# Nanobody design against an OLD family endonuclease from Helicobacter pylori

The target was an ATP-dependent OLD family endonuclease from Helicobacter pylori, and the sequence used may represent just one domain of it. The site lay along a helical stretch near the C-terminus, which carries several basic and aromatic side chains, and extended onto a neighbouring helix, loops and a strand. The binder was a nanobody of 126 residues.

Target sequence: MGQHVFHNPQKHRIIFVEGITDYCYLSAFKLYFNKHNPQFKDNPIPFTFLPISGLKKDSKHMKETIQKLCELDNHPIVLTDDDRKCDSDQNATSERFKKANKYLGNPITILQLSDCDKHFKQIEDCFSANDRNKYAKNKRMELAMAFKTRLLYGGKDAVEKQTKRNFLKLFKWIAWATNLIKN

Starting nanobody: QVQLVESGGGLVQAGGSLRLSCAASGRTLIILAMGWFRQAPGKEREIVGAIDDFDGDTYYADSVRGRVTISRDYAQNTVYLQMNSLKPEDTAVYYCAARVFFGSYSIFLESAYDYWGQGTQVTVSS

Predicted structure:
């Protein structure tokens, strides 16, 4: 996608995510819900996920990543995990990213998973225990990359009720938190 | 922003039935729950019942339990309140409400709901 030809459609916001595994799980659930959840039949989920690198580096690289995001979108939205070891952990990657954004005058909106639900520290926490073991064990990349096919061909019962509830909560929270004002 | 429009109100005899509808439009993805409230003349607005948009669990006030049913048609973005065995004390303006706030407020509290319809009058005659 070219930096200057990237369009952010009025109906669809771009939600940038830290890595390929997050992208794999979230994009698969977007398709799954649009296919199986009747509330989206005529009103599909109005945002798209794109992976971006550089969020887990030093402060200089974080600032460069923020600046590059602003070249791609007028007001970028980034979904991050919460890697704090405790509530006061200011050295966590997620906290340093917030500081880099603040230093630059808050050009992007940072959505942190734990603000949606305190139990969501990383995307894999949105799975039930059984589904996490089946689809996200040890954060293996090959499981994330295979997930879309397993989810979409597994039908309505491919994941447990708790997993569906957790990911639906996350999508509704993203929609609420982004305040899609002019769409 | 979510818009809500109630319909189906009217005059009905005691013992009768009535179904209210509430059509939602706008940014309906952000809806977490739908509620039905009512306000009789001279009284405070009170909950009738609610349905959550995650599991479809329904909740009802004790004063109407067993006589009302809330259902949701997600394809048409509509919530229904089926009222049976109506009594004169059910006479009120009925309001549809939508919760979009990710706070800790109970689904039963009026303050948990951010968008409201205009209301529809239900009158139950003796």
């Amino acid at each position: 996608m070219g930096q200057h030809v990237f369009h952010n459609p009025q109906k669809h916001r771009i939600i940038f995510v830290e890595g390929i595994t997050d992208y794999c799980y979230l994009s698969a659930f977007k398709l799954y819900f649009n296919k199986h959840n009747p509330q989206f039949k005529d009103n599909p989920i109005p945002f798209t996920f794109l992976p971006i690198s550089g969020l887990k580096k030093d402060s200089k690289h974080m600032k460069e990543t923020i600046q590059k995001l602003c070249e791609l979108d007028n007001h970028p939205i980034v979904l991050t995990d919460d890697d704090r070891k405790c509530d006061s952990d200011q050295n966590a990657t997620s906290e340093r990213f917030k500081k880099a954004n603040k230093y630059l005058g808050n050009p992007i909106t940072i959505l942190q998973l734990s603000d949606c639900d305190k139990h969501f520290k990383q995307i894999e926490d949105c799975f039930s225990a059984n589904d996490r073991n089946k689809y996200a064990k040890n954060k293996r990349m090959e499981l994330a990359m295979a997930f879309k096919t397993r989810l979409l061909y597994g039908g309505k019962d491919a994941v447990e009720k708790q997993t569906k509830r957790n990911f639906l909560k996350l999508f509704k929270w993203i929609a609420w938190a982004t305040n899609l004002i002019k769409n | 922003q979510v818009q809500l429009v109630e319909s189906g109100g009217g005059l009905v005899q005691a013992g009768g039935s009535l179904r209210l509808s509430c059509a939602a439009s706008g940014r309906t993805l952000i809806i977490l729950a739908m509620g039905w409230f009512r306000q009789a003349p001279g009284k405070e607005r009170e909950i009738v019942g609610a349905i959550d948009d995650f599991d479809g669990d329904t909740y009802y006030a004790d004063s109407v339990r067993g006589r009302v049913t809330i259902s949701r048609d997600y394809a048409q973005n509509t919530v229904y309140l089926q009222m049976n065995s109506l009594k004169p004390e059910d006479t009120a303006v009925y309001y549809c409400a939508a919760r979009v706030f990710f706070g800790s407020y109970s689904i039963f509290l009026e303050s948990a709901y951010d968008y409201w319809g205009q209301g529809t009058q239900v009158t139950v005659s003796s």

Nothing here was measured: every structure and every effect on binding is a prediction. Residues are numbered sequentially along each chain, not by an antibody scheme.

In the starting model, the nanobody's CDR1 laid L29, I30 and L32 against a surface formed by target F40, P46, K172, A175 and W176, while the backbone of binder residues 29 and 31 hydrogen-bonded to target K172. From CDR2, D52 and D55 formed salt bridges with target R165, and F54 lay along target R165, L168, K169 and K172. CDR3 set F102 against target K169, K172, W173 and W176, and framework Y74 rested on target P38 and Q39. This design served as the current lead until another outperformed it.

1. The swap D53M, in CDR2, gave a design expected to be a weaker binder than the starting nanobody. The aspartate had only grazed target Q39, L168 and K172. Methionine kept just the faint contact with Q39, and the nanobody docked in a different pose. Removing a negative charge near a lysine may have cost some electrostatic attraction, although the change of pose made a local cause hard to assign. D53 was retained.

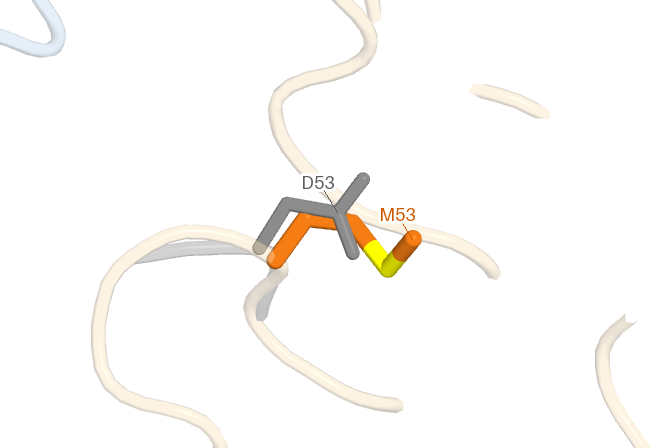
Close-up of D53M with the old binder laid onto the new pose, the old side chain in gray and the new in orange; target residues, blue in these views, are too distant to be drawn here. In every panel, a dashed line is a polar contact in that particular model; the description keeps to bonds found in a majority of the models.

2. With L32S in CDR1, the nanobody was less likely to bind, by the model. Leucine had leaned on target K172, whereas serine made no lasting contact with the target. A lysine has a long hydrocarbon stem beneath its charged tip, and a small polar side chain probably could not cover that stem as leucine did. The swap was dropped.

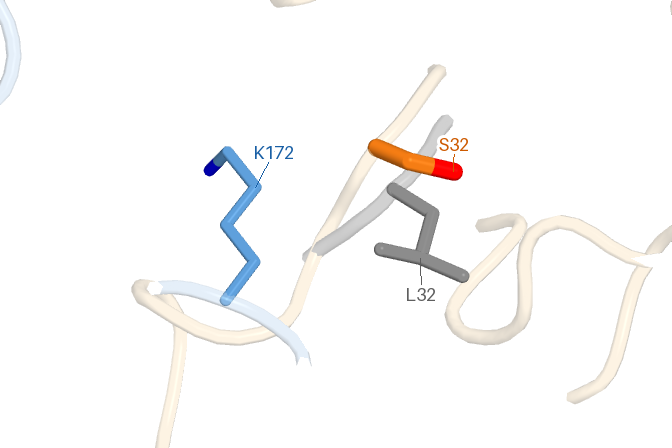
Close-up of L32S, with target K172.

3. This design combined R27Y in CDR1 with F101N in CDR3, and it was expected to be a stronger binder. The arginine had only brushed target N179 and K182, while the tyrosine settled against target A175 and N179. At position 101, phenylalanine's marginal contact with target W176 disappeared with asparagine. An aromatic ring in place of a flexible cation near a lysine was a plausible source of the gain, but neither swap was tested alone, so the credit could not be divided. Both were carried forward in the new lead.

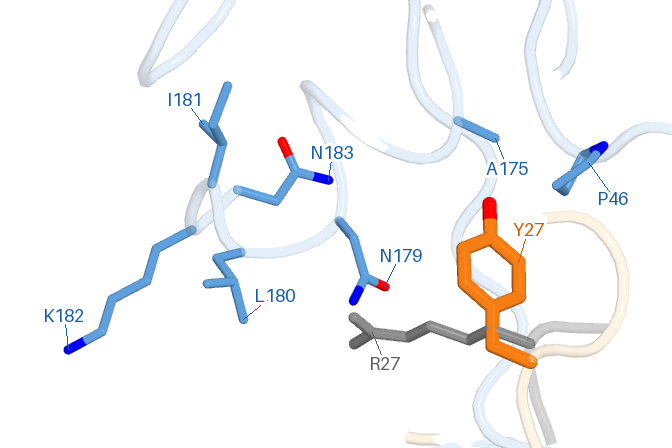
Close-up of R27Y, with target residues including P46, A175, N179 and K182.

4. Next came I30L in CDR1, which made binding more likely, by the model. Both isomers rested on target A175 and W176, and the differences appeared elsewhere. Binder L29 gave up target P46 and gained I45, F47 and K172, while binder Y27 lost its contact with target N179 and the salt bridge from binder D52 to target R165 dropped out. Leucine branches one carbon farther from the backbone than isoleucine, which may have let the loop seat L29 better among the hydrophobic residues. This design became the current lead.

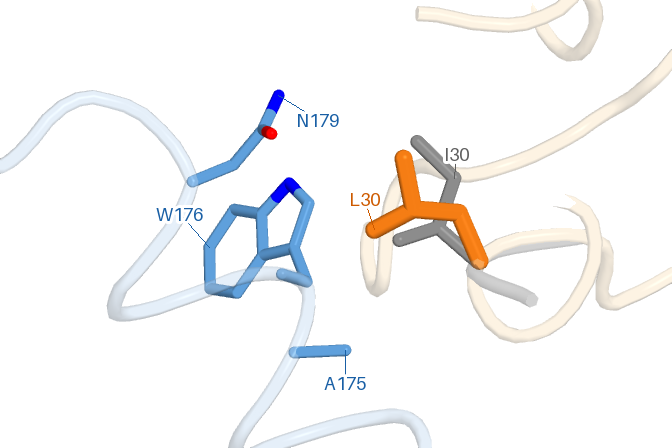
Close-up of I30L, with target A175, W176 and N179.

5. L30V, at the same position, was expected to yield a weaker binder than the current lead. Valine still touched target A175 and W176, but the surrounding changes were reversed. Binder L29 left target I45, F47 and K172 for P46, and both the Y27 contact with target N179 and the D52 salt bridge returned. Valine, like isoleucine, branches at the beta carbon, and the shared pattern suggested that the seating of L29 mattered more than those recovered contacts. Leucine stayed.

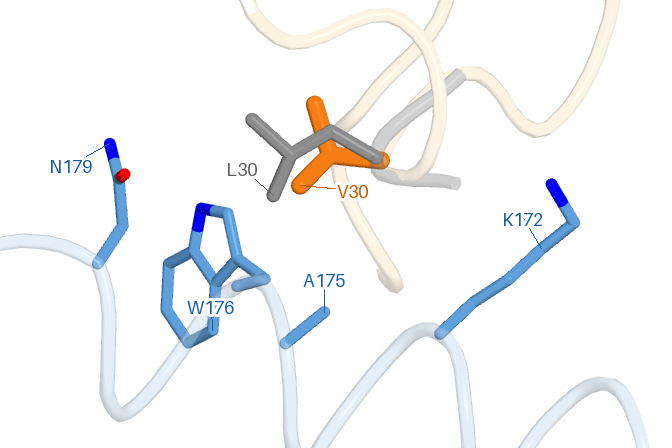
Close-up of L30V, with target K172, A175, W176 and N179.

6. The model judged a design carrying T28L, also in CDR1, more likely to bind. Threonine had made only glancing contacts with target N43 and K172, and leucine did little more, adding a light touch on Q39. Its neighbour, binder L29, however, now reached target F171 as well. The benefit therefore seemed indirect, perhaps a small adjustment of the loop that improved the burial of L29. The swap was adopted into the current lead.

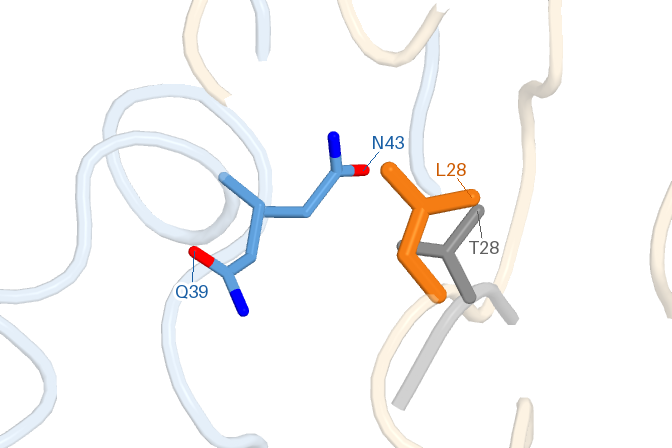
Close-up of T28L, with target Q39 and N43.

7. Reversing a charge in CDR3 with E110R left the nanobody about as likely to bind as before, by the model. Neither glutamate nor arginine made a persistent contact with the target. The position was presumably too far from the basic residues of the site for its charge to matter much. The current lead kept E110.

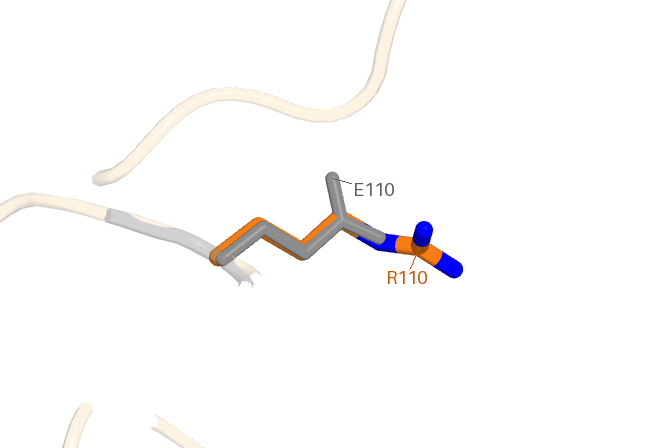
Close-up of E110R, with no target residue near enough to be drawn.

8. A weaker binder was expected from Y27E in CDR1. In the current lead, the tyrosine lay against target Q10, P46 and A175. Glutamate exchanged that packing for a hydrogen bond to target N179. Such a bond, in competition with water, was probably poor compensation for a broad ring covering proline and alanine. Y27 remained in place.

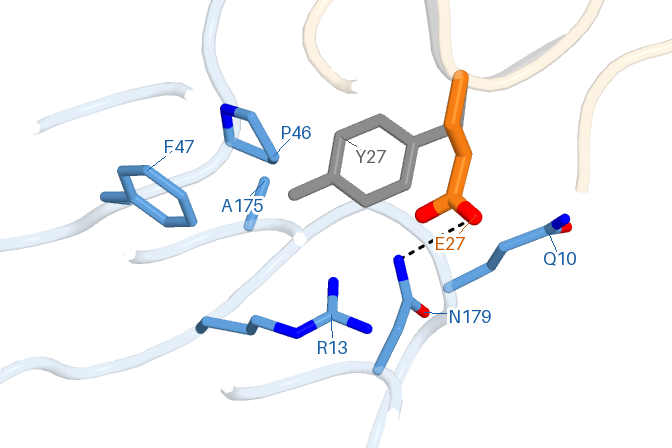
Close-up of Y27E, with target residues including Q10, P46, A175 and N179.

9. L29H, in CDR1, made the design far less likely to bind, by the model. Leucine had nestled among target F40, I45, F47, F171, K172 and A175, with its backbone hydrogen-bonded to K172. With histidine the nanobody took a different pose, the hydrogen bond was lost, and the ring lay against target K172, W173 and W176. The largely nonpolar pocket apparently did not accept a flat, polar side chain. The swap was discarded.

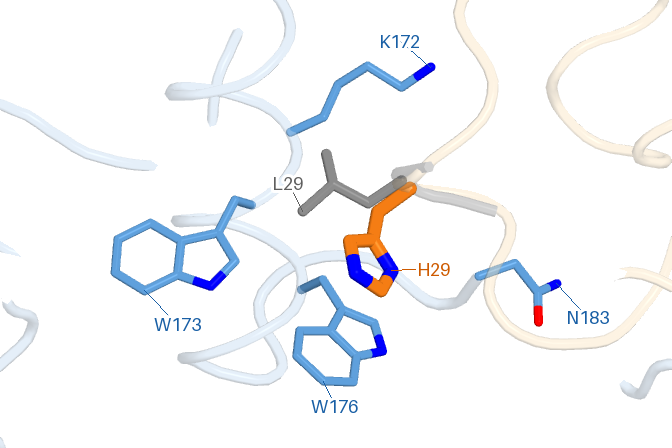
Close-up of L29H with the old binder laid onto the new pose, showing target K172, W173, W176 and N183.

10. L30I put the original residue back into CDR1, and the result was expected to be a weaker binder than the current lead. Leucine by now touched target N179 as well as A175 and W176, while isoleucine missed N179. Binder L29 lost target I45 and F171, and framework N77 lost target Q39. The D52 salt bridge to target R165 reappeared and binder V100 met target W176, but these evidently did not compensate. Beta branching again coincided with a less complete fit for L29, and L30 was kept.

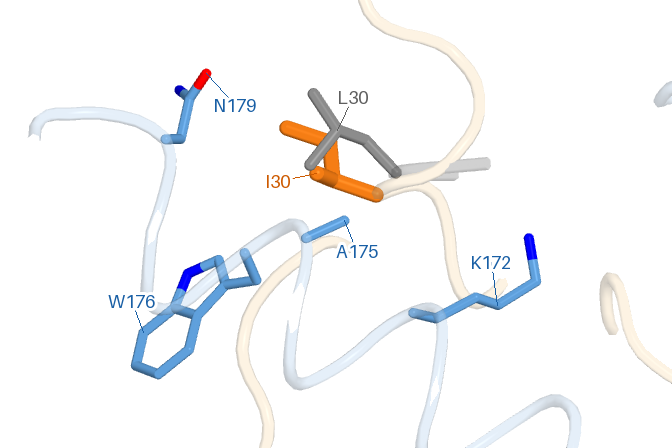
Close-up of L30I, with target K172, A175, W176 and N179.

11. L30V was tried again, now with L28 alongside, and by the model it made binding less likely. Valine held target A175 and W176 but not N179. Binder L29 lost target I45 and F171, and binder Y27 lost target P46. The D52 salt bridge returned, along with a hydrogen bond from the backbone of binder D53 to target Q39. As before, polar gains in CDR2 seemed not to offset poorer packing in CDR1, and the current lead stood.

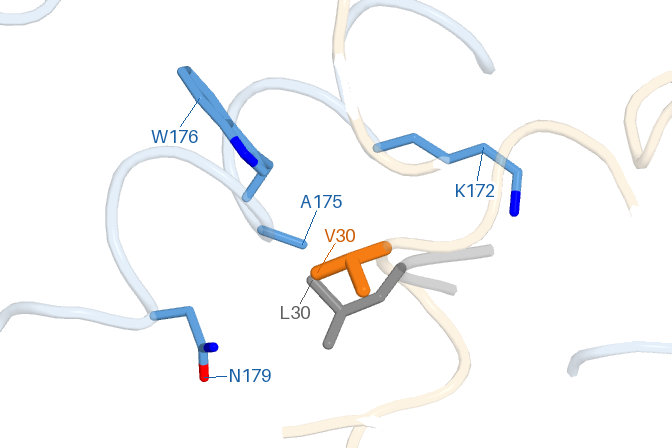
Close-up of L30V, with target K172, A175, W176 and N179.

12. The CDR3 swap V100M produced a design expected to be a much weaker binder. Valine and methionine each made only marginal contact with target W176, so the contacts did not explain the size of the loss. The longer side chain might have disturbed the nanobody's own loop packing, but that was conjecture. V100 was retained.

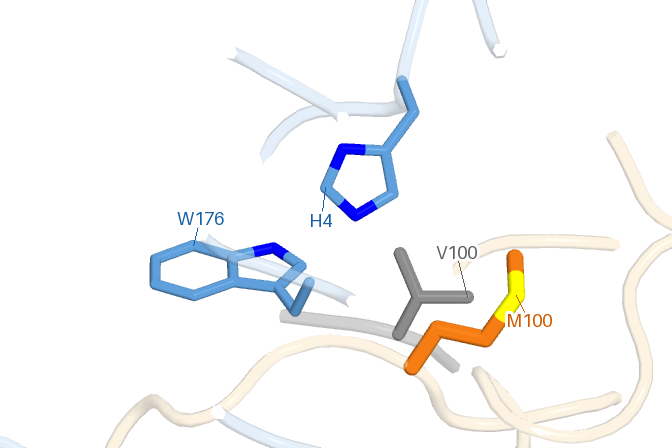
Close-up of V100M, with target H4 and W176.

13. With G26S, at the start of CDR1, the model rated the nanobody less likely to bind. Glycine had skimmed target Q10 and N43, whereas serine made no steady contact and the pose shifted. Binder Y27 lost target A175, and binder D53 lost the packing and salt bridge it had by then formed with target K172. The D52 salt bridge and the D53 backbone bond to target Q39 appeared instead. Glycine can adopt backbone angles that are costly for other residues, and the loop may have relied on that freedom. G26 stayed.

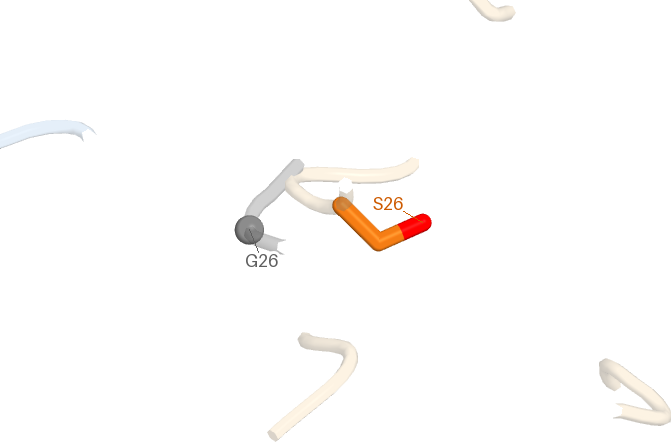
Close-up of G26S with the old binder laid onto the new pose; no target residue is near enough to be drawn.

14. L29Y, in CDR1, was expected to make a far weaker binder. As with histidine, the pose changed, the backbone hydrogen bond to target K172 vanished, and the ring ended up on target K172, W173 and W176. It no longer reached target F40, I45, F47, F171 or A175. The similar result with two different rings suggested that the pocket suited a compact aliphatic side chain, despite its own aromatic lining. Leucine was kept.

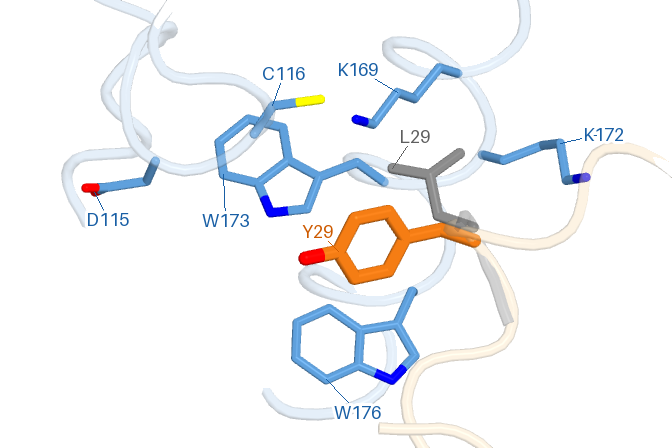
Close-up of L29Y with the old binder laid onto the new pose, showing target residues including K169, K172, W173 and W176.

15. A33I, at the end of CDR1, gave a design that was more likely to bind, by the model. Neither alanine nor isoleucine made a lasting contact with the target, so the position's contacts offered no explanation. The larger side chain may have supported the binding loops from within the nanobody. The swap was carried forward.

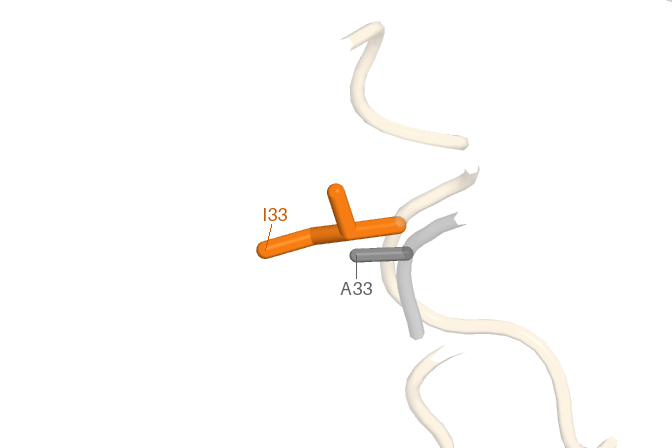
Close-up of A33I, with no target residue near enough to be drawn.

That last design was the best overall, carrying R27Y, T28L, I30L, A33I and F101N. It was expected to be a far stronger binder than the starting nanobody, and its interface was predicted with confidence. In this model, binder D52 again paired with target R165, alongside the improved CDR1 packing.

Final nanobody: QVQLVESGGGLVQAGGSLRLSCAASGYLLLILIMGWFRQAPGKEREIVGAIDDFDGDTYYADSVRGRVTISRDYAQNTVYLQMNSLKPEDTAVYYCAARVNFGSYSIFLESAYDYWGQGTQVTVSS

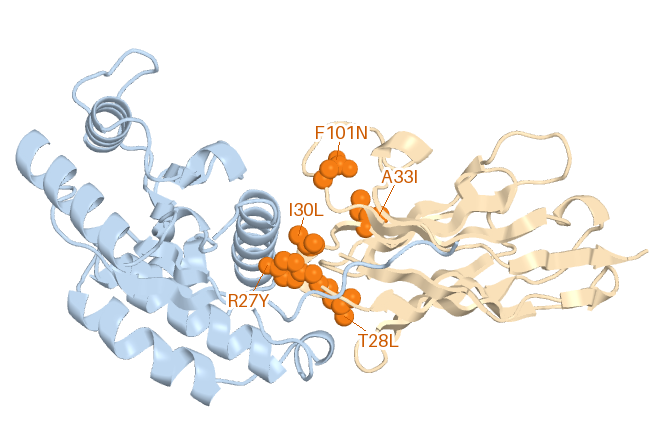
The whole final complex, with the target in pale blue, the binder in pale orange and the side chains that differ from the start as orange spheres.

The predictions favored a binder anchored by leucine at position 29, in the pocket formed by target F40, I45, F47, F171, K172 and A175. Around that anchor they favored glycine at 26, tyrosine at 27 to cover target P46 and A175, leucine at 28, and leucine at 30 against target A175, W176 and N179. Isoleucine at 33 and valine at 100 were preferred for reasons the contacts did not reveal.

Target K172 was the other focus. The final model covered it with binder L32, F54 and F102, hydrogen-bonded it through the CDR1 backbone and paired it with D53. Binder D52 and D55 met target R165, though they, F54 and F102 were never varied. The predictions argued against rings at 29, beta-branched residues at 30, glutamate at 27, serine at 26 or 32, and methionine at 53 or 100. Above all, they favored preserving the hydrophobic fit of CDR1 over trading it for an extra hydrogen bond or salt bridge.